The target was a bacterial two-component system response regulator.

Target sequence: MATILIADDSATSRKAISSVLEPLGHRILHADDGRDAWDKIQSLKPDLVILDILMPQMGGFEISRQMKNTASLAHIGIIILTSLKEQTNKYWGLRQGADFYLTKPAHPKELLSCVSTLLETVK

Starting antibody Fv, with VH and VL each numbered sequentially: VH: QVQLVQSGAEVKKPGSSVKVSCKASGGAIHLYAVSWVRQAPGQGLEYLGYIVAVNKLENYNEKFKGRVTITADKSTSTAYMELSSLRSEDTAVYYCARSSRPFGGLYDLFSVWGQGTMVTVSS VL: DVVMTQSPLSLPVTLGQPASISCRSSQSLLERFGDNDLNWFQQRPGQSPRRLIYKASNRASGVPDRFSGSGSGTDFTLKISRVEAEDVGVYYCMQDFELPFTFGQGTKLEIK

Computed backbone of the complex, before any changes:
């Protein structure tokens, strides 16, 4: 059992993502803005985060960079899941340290595959 | 220590295709970004494209759009670059290079290099 | 595409003396979080390229400390504090700020 943090300022999005992940049986945590996400990442140290880019306070790109620049957090898996479809944003997200970049709406099989791959590989 | 071993030199006629292989000694090439670069005799380096197979991410230099295909085979830990519709100006040494980190380590793309494959296109 | 311009293109250096290679980009490589997306590569005669410097100033693993990189925005420099015989080769800068990645035309370093 792993701990996954879902950070998105849309309650609808967080619920949809949680429903896709439910069959995996992991502990799911929510954050409703970037500051909330950053605080929970530091205090709760999840195994994996799923980040939207466009959030109040701190965006997903900044959170990704800060996680990879912090030694105690650098091992945590990062999936960006966002409405931003431009290839430049995808390139940039991966440059900031995201392991996967997915666009909304997430295909359930794809999201589950990314989560499983990261939880198997990151140790 | 990972090594990238490329296929041997090739001589091709204009209009044909070439497929160069790049095998990773440590396995798991599909988890990493693999890039291709070429160097015409006596000239500099030119980027062709990259793939991150596990992330389903690829990019091709627009200069070669439609002629370059980059793939990775998980089972053999081998990446391939195929260049079609060959011209004499495609005569070059072709290099593969791999990222240092798996998944989204795009700023580390050129960390490990293959030995190069000479492709000669002559009429 | 970002154009990368190196100078000099040919650099004869006396063994044991410093060497300096300039690289200029056609646009700023400073990304919004403060890194400069500029790399330096060394290609010894008959060998594959090898990365020396990433993010303008960070030495890659196994690179001797006589190599250093500096600069920001559009102007970058690779320095070798004391040139050794094994430093002979061609040096390339490369930007990974935006796709497609582009290289400078190269600087050939020779011992005179």
């Amino acid at each position: 059992m792993a701990t996954i943090l879902i950070a998105d300022d849309s309650a609808t999005s967080r619920k949809a993502i949680s429903s896709v992940l439910e069959p995996l049986g992991h502990r799911i945590l929510h954050a409703d803005d970037g500051r909330d996400a950053w605080d929970k990442i530091q205090s709760l140290k999840p195994d994996l985060v799923i980040l939207d880019i466009l959030m109040p306070q701190m965006g997903g790109f900044e959170i990704s960079r800060q996680m990879k620049n912090t030694a105690s957090l650098a091992h945590i898996g990062i999936i960006i899941l966002t409405s931003l479809k431009e290839q430049t944003n995808k390139y940039w997200g991966l440059r900031q340290g995201a392991d996967f970049y997915l666009t909304k709406p997430a295909h359930p099989k794809e999201l589950l595959s990314c989560v499983s791959t990261l939880l198997e590989t990151v140790k | 220590q990972v090594q990238l071993v490329q296929s041997g030199a090739e001589v091709k006629k204009p209009g044909s295709s070439v497929k160069v292989s790049c095998k990773a000694s440590g396995g798991a090439i599909h988890l990493y970004a693999v890039s291709w670069v070429r160097q015409a005799p006596g000239q500099g380096l030119e980027y062709l494209g990259y793939i991150v197979a596990v992330n389903k991410l690829e990019n091709y230099n627009e200069k070669f759009k439609g002629r370059v295909t980059i793939t990775a085979d998980k089972s053999t830990s081998t990446a391939y670059m195929e260049l079609s519709s060959l011209r004499s100006e495609d005569t070059a040494v072709y290099y593969c290079a791999r990222s240092s980190r798996p998944f989204g380590g795009l700023y580390d793309l050129f960390s490990v290099w293959g030995q190069g494959t000479m492709v000669t296109v002559s009429s | 595409d970002v154009v990368m311009t190196q100078s000099p293109l040919s650099l004869p250096v006396t063994l044991g003396q410093p060497a300096s290679i300039s690289c200029r980009s056609s646009q700023s490589l400073l990304e919004r979080f403060g890194d400069n997306d500029l790399n330096w590569f060394q290609q010894r005669p008959g060998q594959s390229p090898r990365r020396l410097i990433y993010k303008a100033s960070n030495r890659a693993s196994g690179v001797p400390d006589r190599f250093s990189g500096s600069g920001s925005g559009t102007d970058f420099t690779l320095k070798i504090s004391r040139v050794e015989a094994e430093d002979v080769g061609v040096y390339y800068c490369m930007q990974d700020f935006e796709l497609p990645f582009t290289f400078g035309q190269g600087t050939k370093l020779e011992i005179k």

Binding was never measured; all structures and outcomes described here are computed predictions.

## Candidate 1

With aspartate in place of VL Glu31 and glutamate in place of VL Asp96, predicted affinity was higher than for the starting design. The shorter acid in CDR-L1 stayed against the target's Trp92 but gave up a salt bridge to Arg65. The longer one in CDR-L3 kept its bonds to target Arg95, now also packed against it, and added a backbone hydrogen bond to Tyr91. That fuller engagement may have outweighed the lost bridge. This candidate became the template.

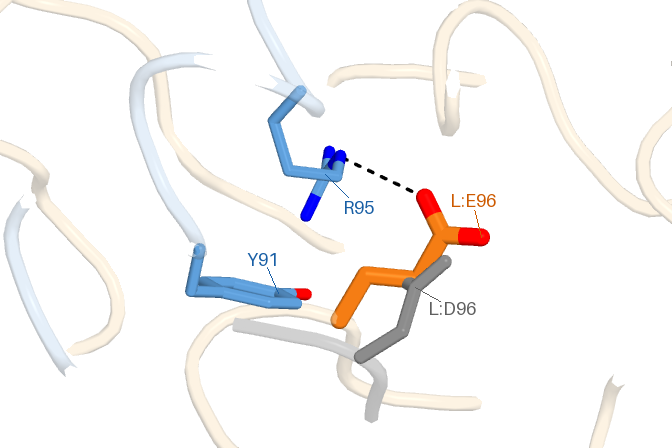
Glutamate (orange) in place of VL Asp96 (gray), with target Tyr91 and Arg95 in blue. Each close-up shows one of several predicted models, with close polar atoms joined by dashes; only those that persist from model to model count as bonds in the text.

## Candidate 2

Glutamate in place of VH Tyr107, together with proline in place of VL Leu99, was favored by the calculation. The CDR-H3 tyrosine had contacted target Lys68, Asn69, Gln96 and Gly97; the glutamate lay against Arg95 instead, where its negative charge plausibly suited. The proline gave up leucine's contact with target Tyr91. Both mutations joined the template, their separate contributions unknown.

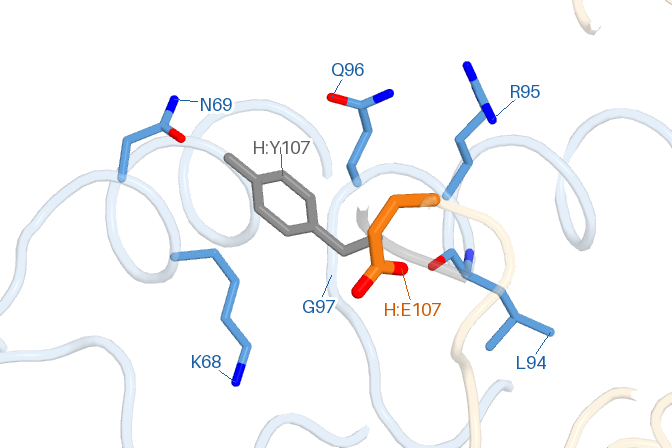
Glutamate in place of VH Tyr107, with target Lys68, Asn69 and Leu94 through Gly97.

## Candidate 3

Aspartate in place of VH Asn55 and tyrosine in place of VH Glu107 gave a much lower predicted affinity than the template's. The CDR-H2 asparagine had hydrogen-bonded to the target backbone at Asp99 and Tyr101. Aspartate, lacking the amide donor, merely rested against Asp99, a like charge. The restored tyrosine left target Arg95 for Lys68, Asn69 and Gly97.

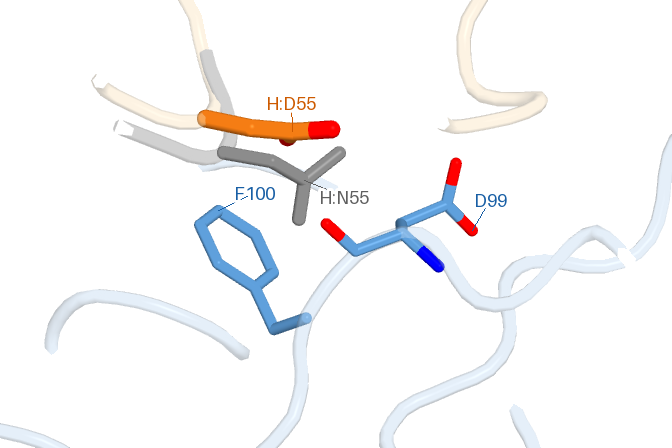
Aspartate in place of VH Asn55, with target Asp99 and Phe100 and the old binder overlaid on the new pose.

## Candidate 4

Glycine in place of VL Asp35 and proline in place of VL Phe101 were strongly disfavored by the calculation. The first removed a salt bridge to target Arg65, the second the aromatic packing against Tyr91. VL Asp31 picked up a bridge to Arg65, apparently without making up the loss.

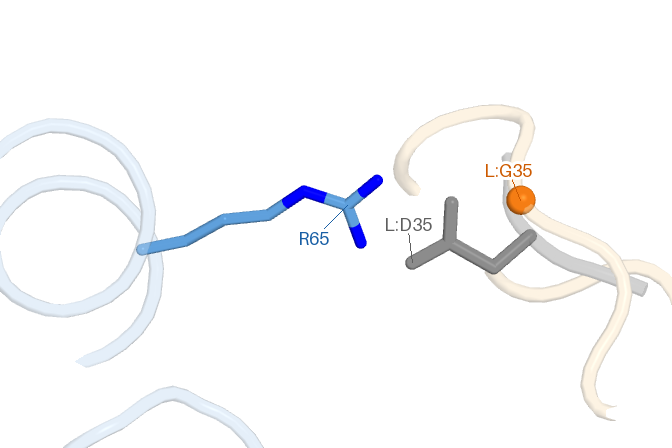
Glycine in place of VL Asp35, with target Arg65.

## Candidate 5

Glycine in place of VH Ser100 came with serine in place of VL Pro100, and predicted affinity was higher. Neither position made a stable contact with the target before or after, so the contacts did not explain the gain. Added backbone freedom in CDR-H3 and CDR-L3 was one possibility. Both mutations were carried into the template.

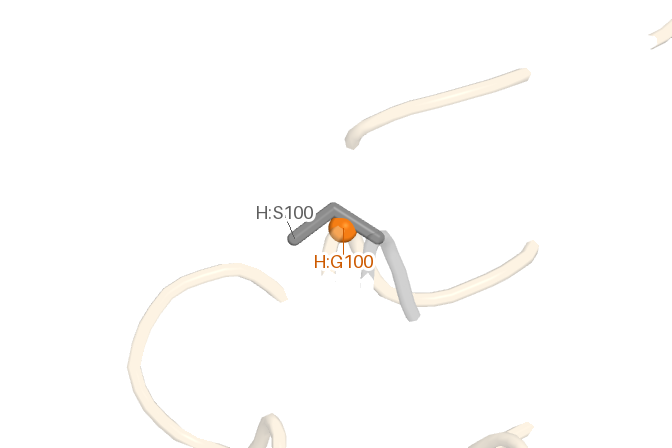
Glycine in place of VH Ser100, with no target residue near enough to show.

## Candidate 6

With lysine in place of VL Asp35 and proline in place of VL Phe101, predicted affinity was far lower. As in candidate 4, the salt bridge to target Arg65 and the ring contact with Tyr91 disappeared together. Lysine could not pair with a positive arginine, but the shared proline left it unclear which loss mattered more.

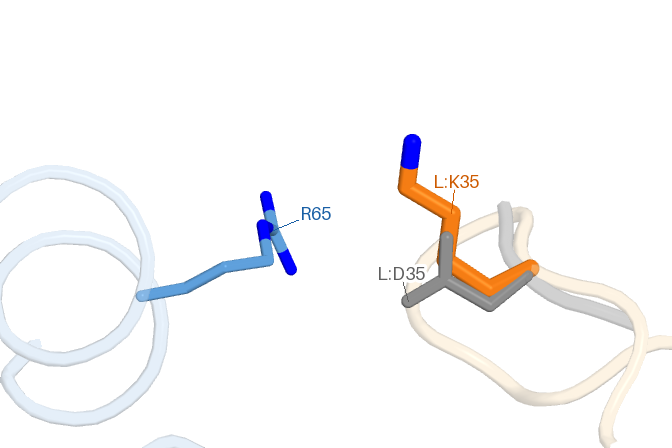
Lysine in place of VL Asp35, with target Arg65.

## Candidate 7

This candidate had aspartate in place of VH Asn55 and glutamine in place of VL Phe33, and the calculation heavily disfavored it. Aspartate still packed against target Leu94 and Phe100 but again lost the bonds to the backbone of Asp99 and Tyr101. In CDR-L1, glutamine stayed beside target Arg65 and Gln96 but lost Phe61 and Trp92, aromatic partners probably better matched by a ring.

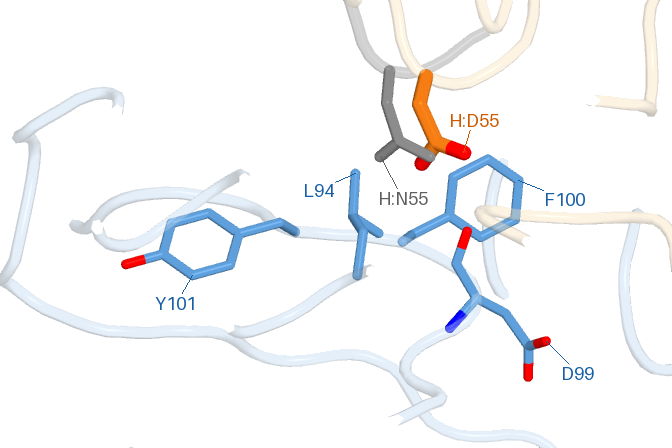
Aspartate in place of VH Asn55, with target Leu94, Asp99, Phe100 and Tyr101.

## Candidate 8

Proline in place of VH Gly105 and tyrosine in place of VH Glu107 lowered predicted affinity. Both new residues only grazed the target, whereas the glutamate had packed against Arg95. Nearby, VH Arg101 lost its hydrogen bonds to the target backbone at Leu94 and Gly97, suggesting that CDR-H3 had settled less well.

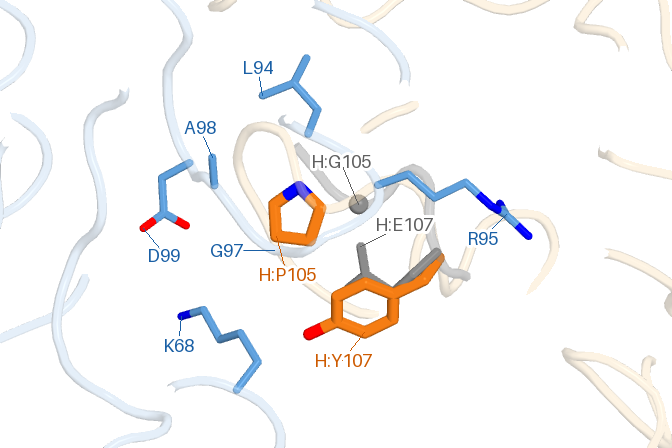
Tyrosine in place of VH Glu107 and proline in place of VH Gly105, with target residues including Lys68, Leu94, Arg95 and Gly97.

## Candidate 9

Glutamine in place of VH Phe103, paired with serine in place of VL Asp37, was disfavored by the calculation. Glutamine retained target Asp99 and Phe100 but no longer reached Thr117, Leu118 or Thr121. Serine reduced a salt bridge with target Arg95 to a hydrogen bond and lost contact with Trp92. Either change could have been responsible.

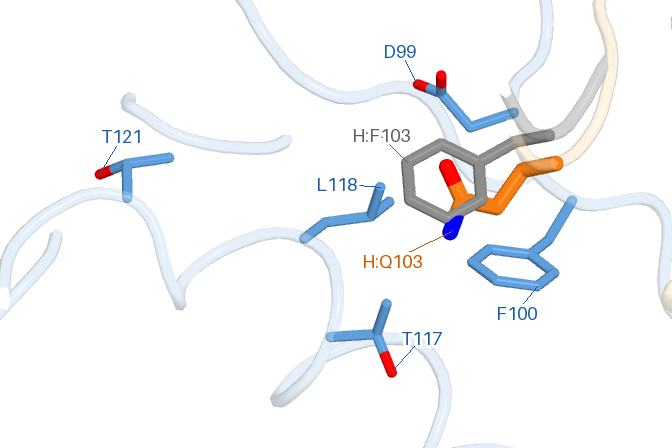
Glutamine in place of VH Phe103, with target Asp99, Phe100, Thr117, Leu118 and Thr121.

## Candidate 10

Isoleucine in place of VH Asn55 and leucine in place of VH Arg101 left predicted affinity much lower. Isoleucine preserved the packing against target Leu94 and Phe100 but none of the hydrogen bonds. The arginine had formed a salt bridge with target Asp99 and bonded to the backbone of Leu94, Gly97 and Ala98; leucine made no lasting contact. This stretch of the target seemed to need polar partners.

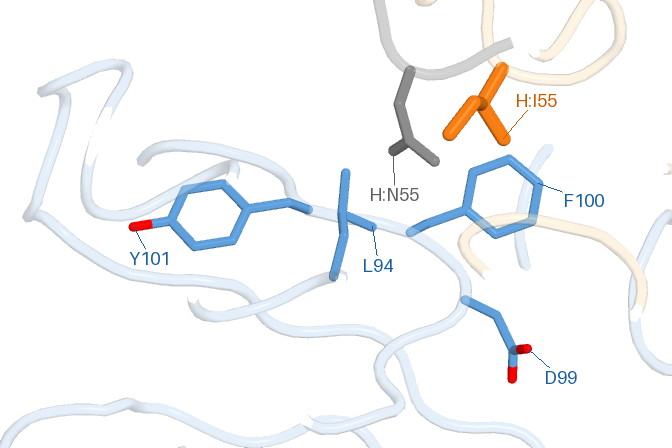
Isoleucine in place of VH Asn55, with target Leu94, Asp99, Phe100 and Tyr101.

## Candidate 11

With isoleucine in place of VH Glu107 and glutamate in place of VL Asp35, predicted affinity was lower. Direct contacts survived: isoleucine lay against target Arg95, and the longer acid still bridged to Arg65. As in candidate 8, however, VH Arg101 let go of target Leu94 and Gly97, so the cost may have been indirect.

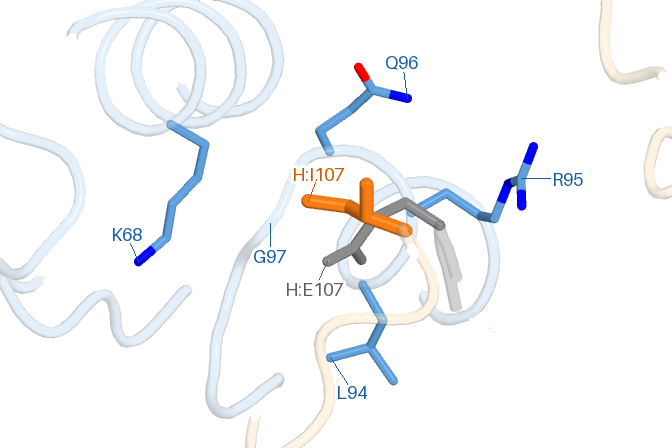
Isoleucine in place of VH Glu107, with target Lys68 and Leu94 through Gly97.

## Candidate 12

Threonine in place of VH Arg101 and histidine in place of VL Phe33 were sharply disfavored by the calculation. The short, uncharged threonine reproduced none of the arginine's network around target Asp99. Histidine kept target Phe61, Gln96 and the backbone hydrogen bond to Arg65, but its smaller, more polar ring no longer packed against Arg65 or Trp92.

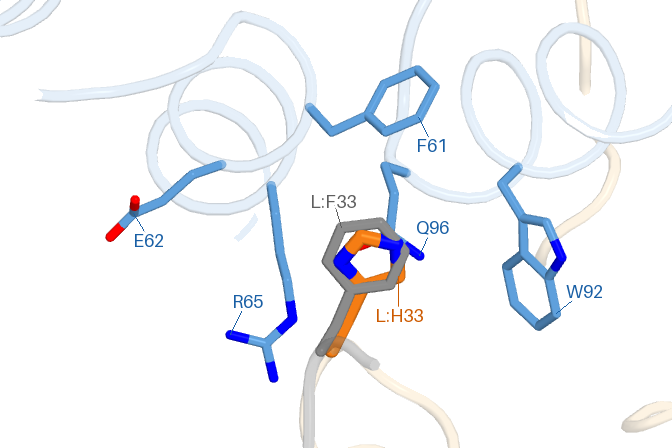
Histidine in place of VL Phe33, with target Phe61, Glu62, Arg65, Trp92 and Gln96.

## Candidate 13

Asparagine in place of VH Phe103 accompanied leucine in place of VL Arg32, and predicted affinity was far lower. Asparagine lost target Thr117 and Thr121, while leucine lost the arginine's contact with Phe61. Like glutamine in candidate 9, an amide appeared to be a poor substitute for phenylalanine's broad nonpolar face.

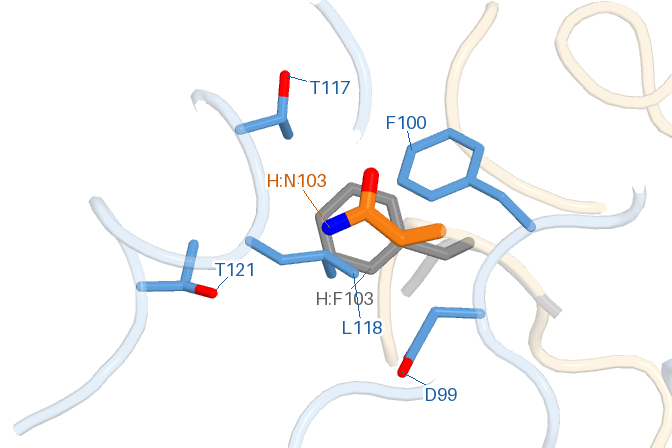
Asparagine in place of VH Phe103, with target Asp99, Phe100, Thr117, Leu118 and Thr121.

## Candidate 14

Given histidine in place of VH Pro102 and asparagine in place of VL Phe33, the calculation strongly disfavored the design. The proline had only brushed target Asp99, and histidine found no stable partner. Asparagine hydrogen-bonded to target Arg65 and Gln96 but lost Phe61. Farther off, VH Asn55 lost its hold on target Lys90, Leu94 and Tyr101, hinting at a shifted pose.

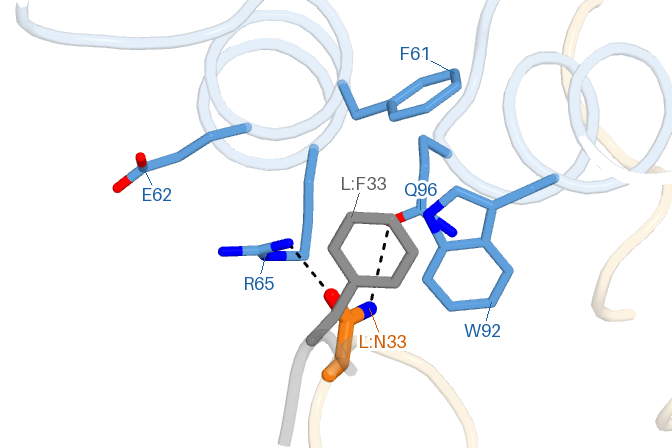
Asparagine in place of VL Phe33, with target Phe61, Glu62, Arg65, Trp92 and Gln96.

## Candidate 15

Aspartate in place of VH Asn55 and isoleucine in place of VL Glu96 produced a much lower predicted affinity. The binder could not be placed reliably, so its new contacts were unknown. On chemical grounds, it had probably lost both a donor to the target backbone and a salt bridge to Arg95.

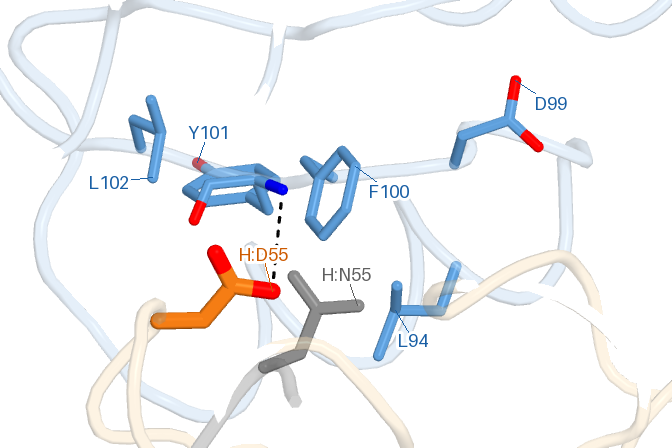
Aspartate in place of VH Asn55, with target Leu94 and Asp99 through Leu102.

## What the predictions favor

Candidate 5 was the best design, with a confidently modelled interface and a predicted affinity far higher than at the start. It carried VH Gly100 and Glu107, and VL Asp31, Glu96, Pro99 and Ser100.

Final sequence: VH: QVQLVQSGAEVKKPGSSVKVSCKASGGAIHLYAVSWVRQAPGQGLEYLGYIVAVNKLENYNEKFKGRVTITADKSTSTAYMELSSLRSEDTAVYYCARSGRPFGGLEDLFSVWGQGTMVTVSS VL: DVVMTQSPLSLPVTLGQPASISCRSSQSLLDRFGDNDLNWFQQRPGQSPRRLIYKASNRASGVPDRFSGSGSGTDFTLKISRVEAEDVGVYYCMQEFEPSFTFGQGTKLEIK

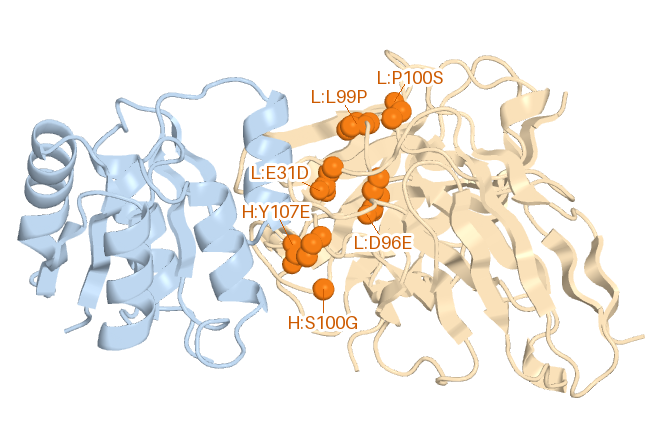
The final complex, with the target pale blue, the binder pale orange and side chains that differ from the start as orange spheres.

Because mutations always came in pairs, preferences at single positions are inferences. The predictions favor acids facing the target's arginines: VL Asp35 at Arg65, and VL Asp37, VL Glu96 and VH Glu107 around Arg95. They favor aromatic rings on the target's nonpolar patches: VL Phe33 against Phe61 and Trp92, VL Phe101 against Tyr91, and VH Phe103 across Phe100 and Leu118. They also favor hydrogen-bond donors, VH Asn55 and VH Arg101, along the target backbone from Leu94 to Tyr101.

The calculation disfavors designs that trade those rings for polar residues or proline, replace those donors, or strip the charge from those acids. It leaves more room at VH 100, VL 99 and VL 100, where small residues or proline were accepted without any stable contact with the target.